# Designing a minibinder against HapK

The target was the REDY-like protein HapK from Algoriphagus.

Target sequence: MKKVIITAKVEDSAKWEEGFRTHGELFKRQTCASPIHISIQEGNEVALIFEVENLDTYMKILETEGPAAMANDGVIRETVKIFVMDKEFHL

Starting binder: SRRERLRELVQKLFVEAFILYIRYGADDDDDDDIGDDERRRVRASARRILRALSELERKGIEPEIVRRLRSMLRRLLRRLES

In silico complex, binder last:
Amino acid sequence: MKKVIITAKVEDSAKWEEGFRTHGELFKRQTCASPIHISIQEGNEVALIFEVENLDTYMKILETEGPAAMANDGVIRETVKIFVMDKEFHL
Amino acid sequence: SRRERLRELVQKLFVEAFILYIRYGADDDDDDDIGDDERRRVRASARRILRALSELERKGIEPEIVRRLRSMLRRLLRRLES
Repeated sequence: MKKVIITAKVEDSAKWEEGFRTHGELFKRQTCASPIHISIQEGNEVALIFEVENLDTYMKILETEGPAAMANDGVIRETVKIFVMDKEFHL
Repeated sequence: SRRERLRELVQKLFVEAFILYIRYGADDDDDDDIGDDERRRVRASARRILRALSELERKGIEPEIVRRLRSMLRRLLRRLES
């Protein structure tokens, strides 16, 4: 499983969350594990954390269906950041 | 191990390629505002990533992911060369 964080600015946080919550089947096809955790901050900034079973499948579907979903939800694409966790600190 | 480090490199290249694709590769009206200098920088970045991916493909590291990343970046370059 790969742990992924995505952050972005959006046009309207409420509209974004409403649209985001309609994408459950898309995320399942992308092999995202349940749950996907989200945070919405002041200034229309959003973050999500999730795990992906198959990164190749995730990428394939994001490439073809992702842009339309982001546009529908009002994501400001030039603000998107993606982090794939690759390091650990054990206490 | 050397293979583990190369797989980590694929992951970093994946993130870089997807950020470029998300920002510049999707078909929408905001792409029309990219200036010539930014276009050249993005194309140069995509080409650097493609060269690194070609090396990883020759080494057989994560071949399915590498092939898809190369395909995605080639589409991005075609859009930016018009």

All structures and binding effects described here were predicted by computation, not measured.

## Trial 1: R68->Y

In the binder's third helix, R68 formed a salt bridge with target D56 and lay against M59 and the like-charged K60. The variant was predicted to bind worse than the reference, the best design so far. It could not be placed reliably on the target, but losing the salt bridge may have hurt.

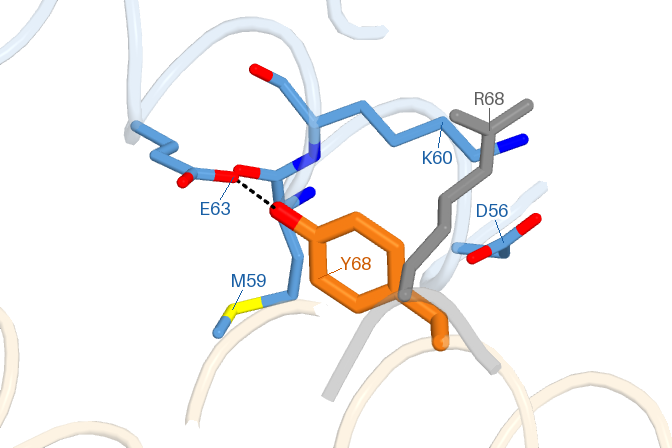
R68->Y near target D56, M59, K60 and E63, with the old side chain gray, the new one orange and target residues blue. Here and below, any dashes link polar atoms that lie close in one sampled model; the text counts only contacts that most of the models share.

## Trial 2: R23->K

Binder R23, in the first helix, touched target E78 and hydrogen-bonded to the V80 backbone. Predicted binding deteriorated, and the pose was uncertain. Lysine kept the charge, so arginine's reach and hydrogen-bonding geometry probably mattered.

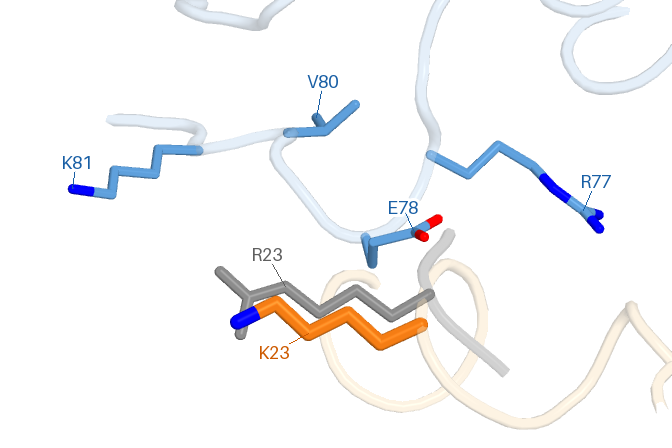
R23->K near target R77, E78, V80 and K81.

## Trial 3: L69->F

Binder L69, in the third helix, rested on target M59. For phenylalanine, the model expected binding to hold. No dependable pose emerged to explain this, and leucine stayed.

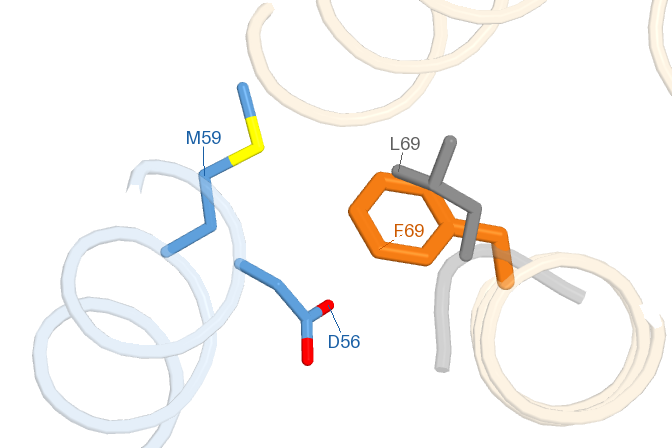
L69->F near target D56 and M59.

## Trial 4: Y21->R

Binder Y21, in the first helix, lay against target E63 and hydrogen-bonded to its backbone. With arginine, the binder was expected to bind less tightly. Its placement was unreliable, but a complementary charge apparently could not replace the ring.

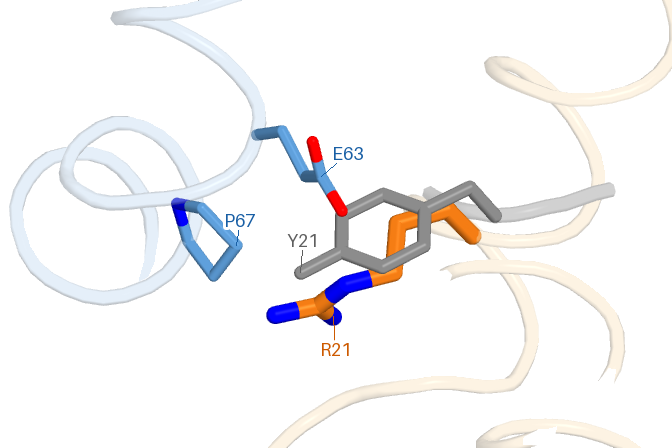
Y21->R near target E63 and P67.

## Trial 5: K12->R + I22->Q

In the binder's first helix, K12 sat near the like-charged target K87, while I22 touched M70 and V80. With both mutations, the binder was predicted to bind worse, and its position was unresolved. Polar glutamine may have suited that hydrophobic patch poorly, though neither mutation was tested alone.

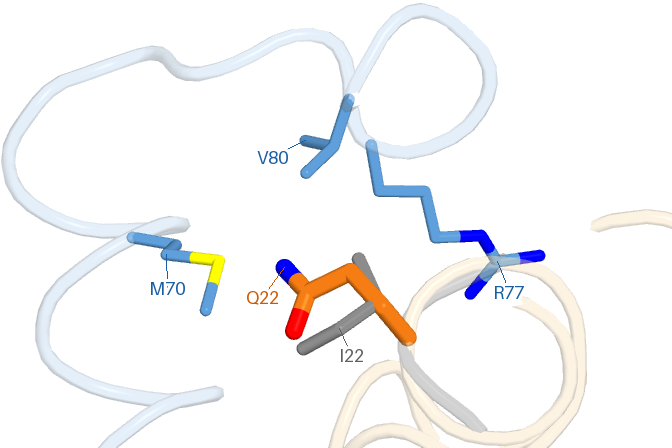
I22->Q near target M70, R77 and V80, with the variant laid onto the earlier design's pose.

## Trial 6: F14->M

Binder F14, in the first helix, contacted target L55, M59 and V84. After the mutation, the binder showed a predicted gain in affinity and became the reference. M14 touched target L55, D56 and M59, and binder Q11 and F18 gained packing. Like-charge pairings with target K87 and D56 disappeared, as did binder D31's salt bridge to target R77. Flexible methionine may have let the helix settle more closely.

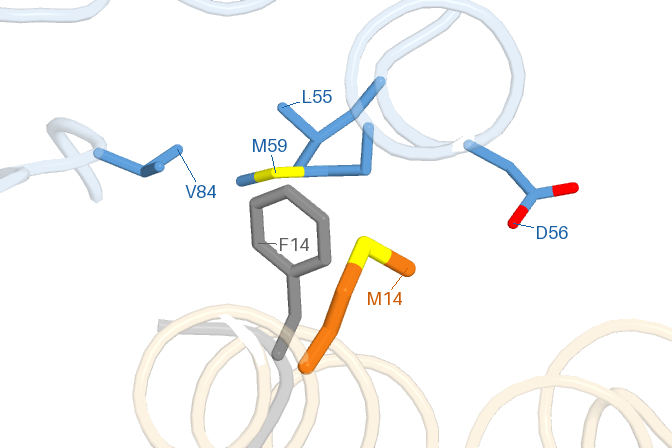
F14->M near target L55, D56, M59 and V84.

## Trial 7: F18->Y + R68->Q

Binder F18, in the first helix, touched target M59, L62, E63 and I82, while binder R68 now paired with D56 and E63 and leaned on K60. The variant was predicted to bind no differently and was set aside. Y18 kept only M59 and E63, and Q68 hydrogen-bonded to K60. That bond may have offset the lost contacts.

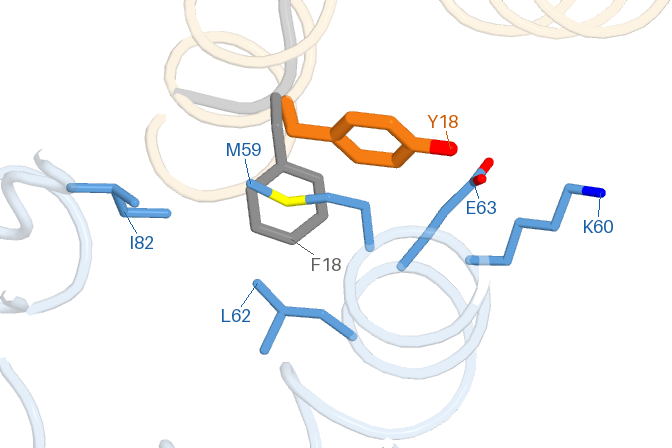
F18->Y near target M59, K60, L62, E63 and I82.

## Trial 8: Y21->W

Binder Y21 still held target E63 through packing and a backbone hydrogen bond. Predicted binding improved, making this the reference. W21 kept the packing without the bond. Binder I19 reached target V80, binder I22 shifted from V80 to R77, and binder V15 left V84. The larger ring may have reseated the helix, though the contacts did not clearly explain the gain.

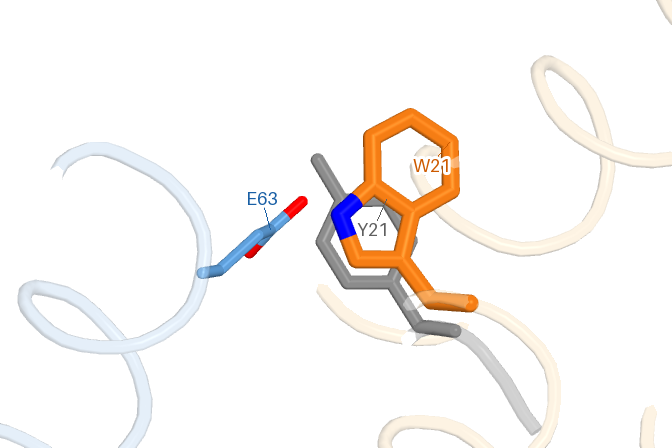
Y21->W near target E63.

## Trial 9: I19->T

Binder I19, in the first helix, contacted target V80 and I82. For threonine, the model expected binding to rise, and the mutation was kept. T19 only grazed those residues. Binder V15 regained target V84 and binder I22 moved from R77 to L62 and V80, while binder F18 left L62 and I82. The smaller side chain probably gave its neighbors room.

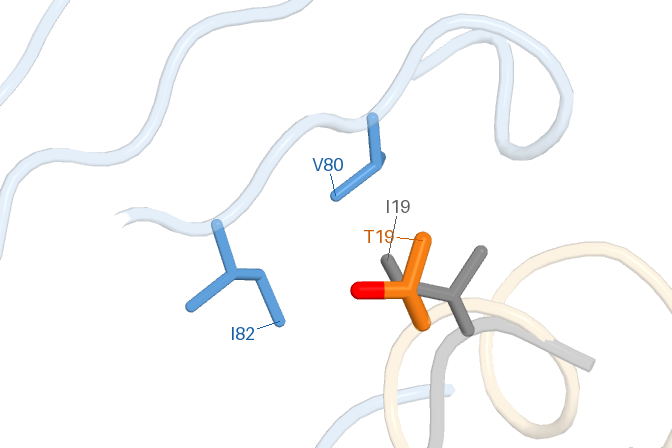
I19->T near target V80 and I82.

## Trial 10: E8->A

Binder E8, in the first helix, had no lasting target contact. With alanine, the binder was expected to bind just as tightly. A8 also stayed clear of the target, which likely explained the indifference, and E8 was retained.

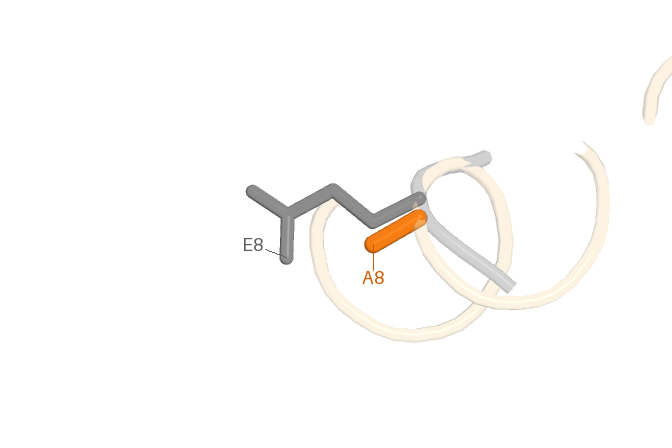
E8->A, with no target residue close enough to be drawn.

## Trial 11: W21->Y

Binder W21 by now both touched target E63 and hydrogen-bonded to its backbone. With tyrosine restored, the binder was predicted to bind equally well. Y21 kept only the packing, suggesting that either ring sufficed in this background. Tryptophan stayed.

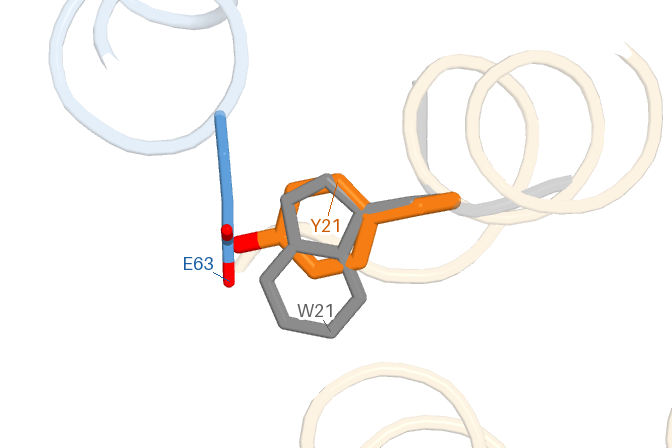
W21->Y near target E63.

## Trial 12: R23->V

Binder R23 lay along target R77 and E78 and hydrogen-bonded to the V80 backbone. After the mutation, the binder showed a large predicted loss in affinity. V23 touched only E78. Valine is short and its side chain cannot hydrogen-bond, so this result, like the lysine one, pointed to arginine's backbone bond as an anchor.

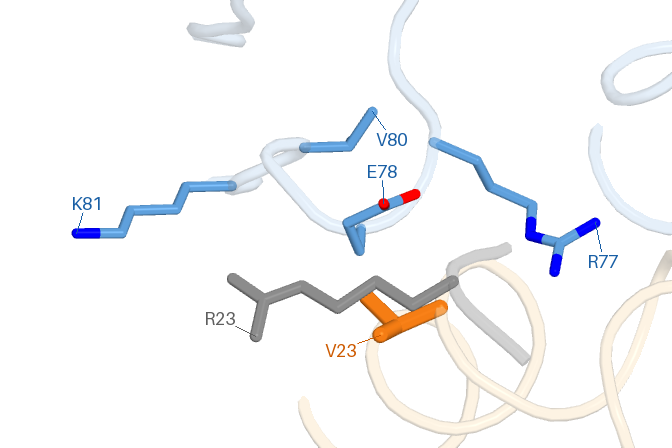
R23->V near target R77, E78, V80 and K81.

## Trial 13: Q11->I

Binder Q11, in the first helix, hydrogen-bonded to target K2 and touched L55 and V84. The variant was predicted to bind no differently and was not kept. I11 preserved the packing but lost the bond, while binder R23 gained a backbone hydrogen bond with target R77. The K2 bond seemed dispensable.

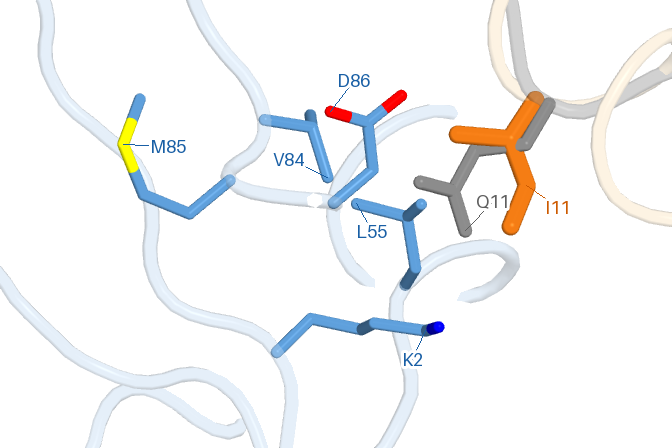
Q11->I near target K2, L55, V84, M85 and D86.

## Trial 14: F18->V + R68->Y

Binder F18 touched target M59 and E63, while binder R68 paired with D56 and pressed against the like-charged K60. Predicted binding improved greatly, and the double mutant became the reference. V18 touched only M59, and binder Q11 left target V84. Y68 lay against target K60 and hydrogen-bonded to its backbone and to E63. Tyrosine alone had fared worse in the starting design, so the smaller V18 or the intervening mutations may have enabled this fit. The credit could not be divided.

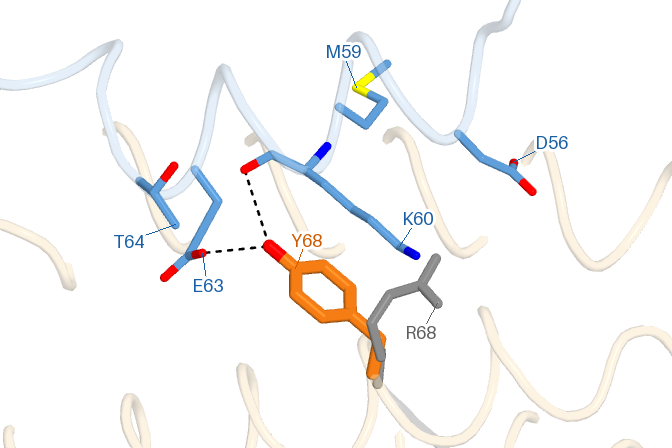
R68->Y near target D56, M59, K60, E63 and T64.

## Trial 15: Q11->R + D29->I

Binder Q11 hydrogen-bonded to target K2 and touched L55, while D29, in a binder loop, had no persistent contact. The model expected binding to hold, so neither mutation was adopted. R11 kept L55 and formed a salt bridge with target D56, and I29 reached R77. Binder E8 and K12 paired with target K2 and D86. These gains may have been canceled as binder W21 lost its hydrogen bond and binder I22 and I65 lost packing.

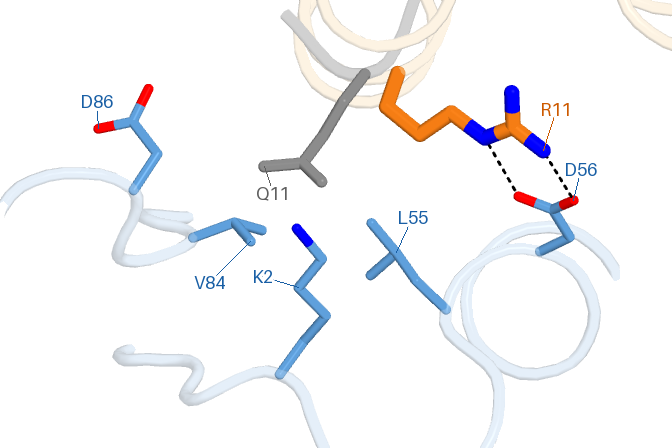
Q11->R near target K2, L55, D56, V84 and D86.

## Trial 16: Y68->A

Binder Y68 rested on target K60 and hydrogen-bonded to its backbone and to E63. With alanine, the binder was expected to bind less tightly, and tyrosine stayed. A68 made no steady contact, and binder Q11 and W21 lost their hydrogen bonds. Extra packing by binder M14, V15 and V18 apparently could not compensate, suggesting that Y68 helped hold this interface together.

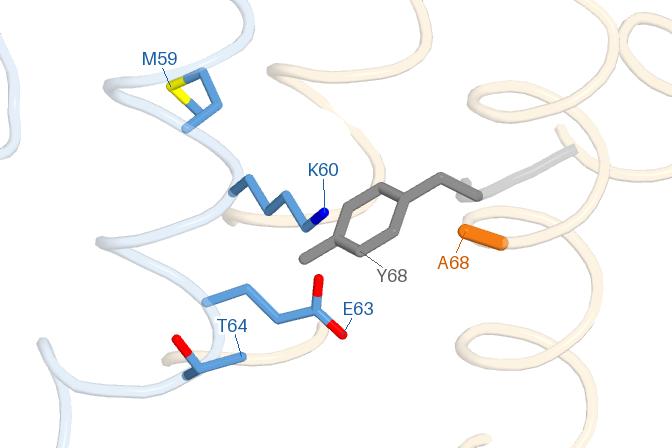
Y68->A near target M59, K60, E63 and T64.

## The final design

The best design came from trial 14 and carried F14->M + F18->V + I19->T + Y21->W + R68->Y. It was predicted to bind far better than the starting binder, with a confidently modelled interface.

Final binder: SRRERLRELVQKLMVEAVTLWIRYGADDDDDDDIGDDERRRVRASARRILRALSELERKGIEPEIVRYLRSMLRRLLRRLES

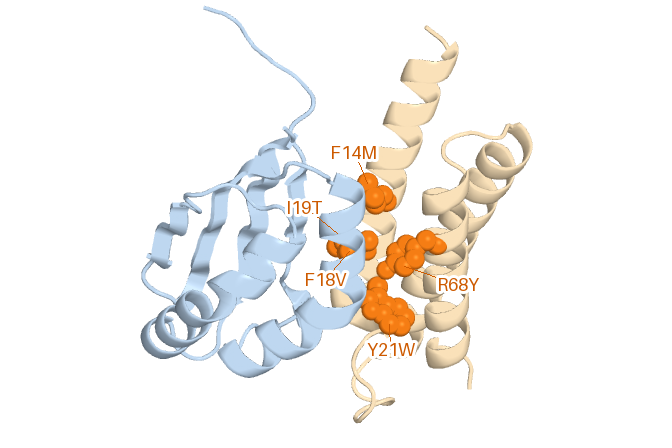
The final complex, with the target pale blue, the binder pale orange and side chains that differ from the start as orange spheres.

## What HapK wants from a binder

The predictions favored a hydrophobic face on the binder's first helix, with modestly sized side chains. Flexible M14 covered target L55 and M59, V18 met M59, V15 met I82 and V84, and I22 spanned L62, P67, M70 and V80. Binder position 19 did better with threonine than isoleucine.

Around that face, they favored hydrogen bonds to the target's backbone: arginine at binder position 23 for V80, an aromatic residue at 21 against E63, and tyrosine at 68 for K60, at least alongside V18 and the earlier mutations. Binder M72 and R75 also engaged target E63, though neither was varied.

The predictions argued against lysine or valine at binder position 23, arginine at 21, alanine at 68 and, tentatively, glutamine at 22. Changes at 8, 11, 29 and 69 made little difference, and extra salt bridges alongside lost packing brought no predicted gain.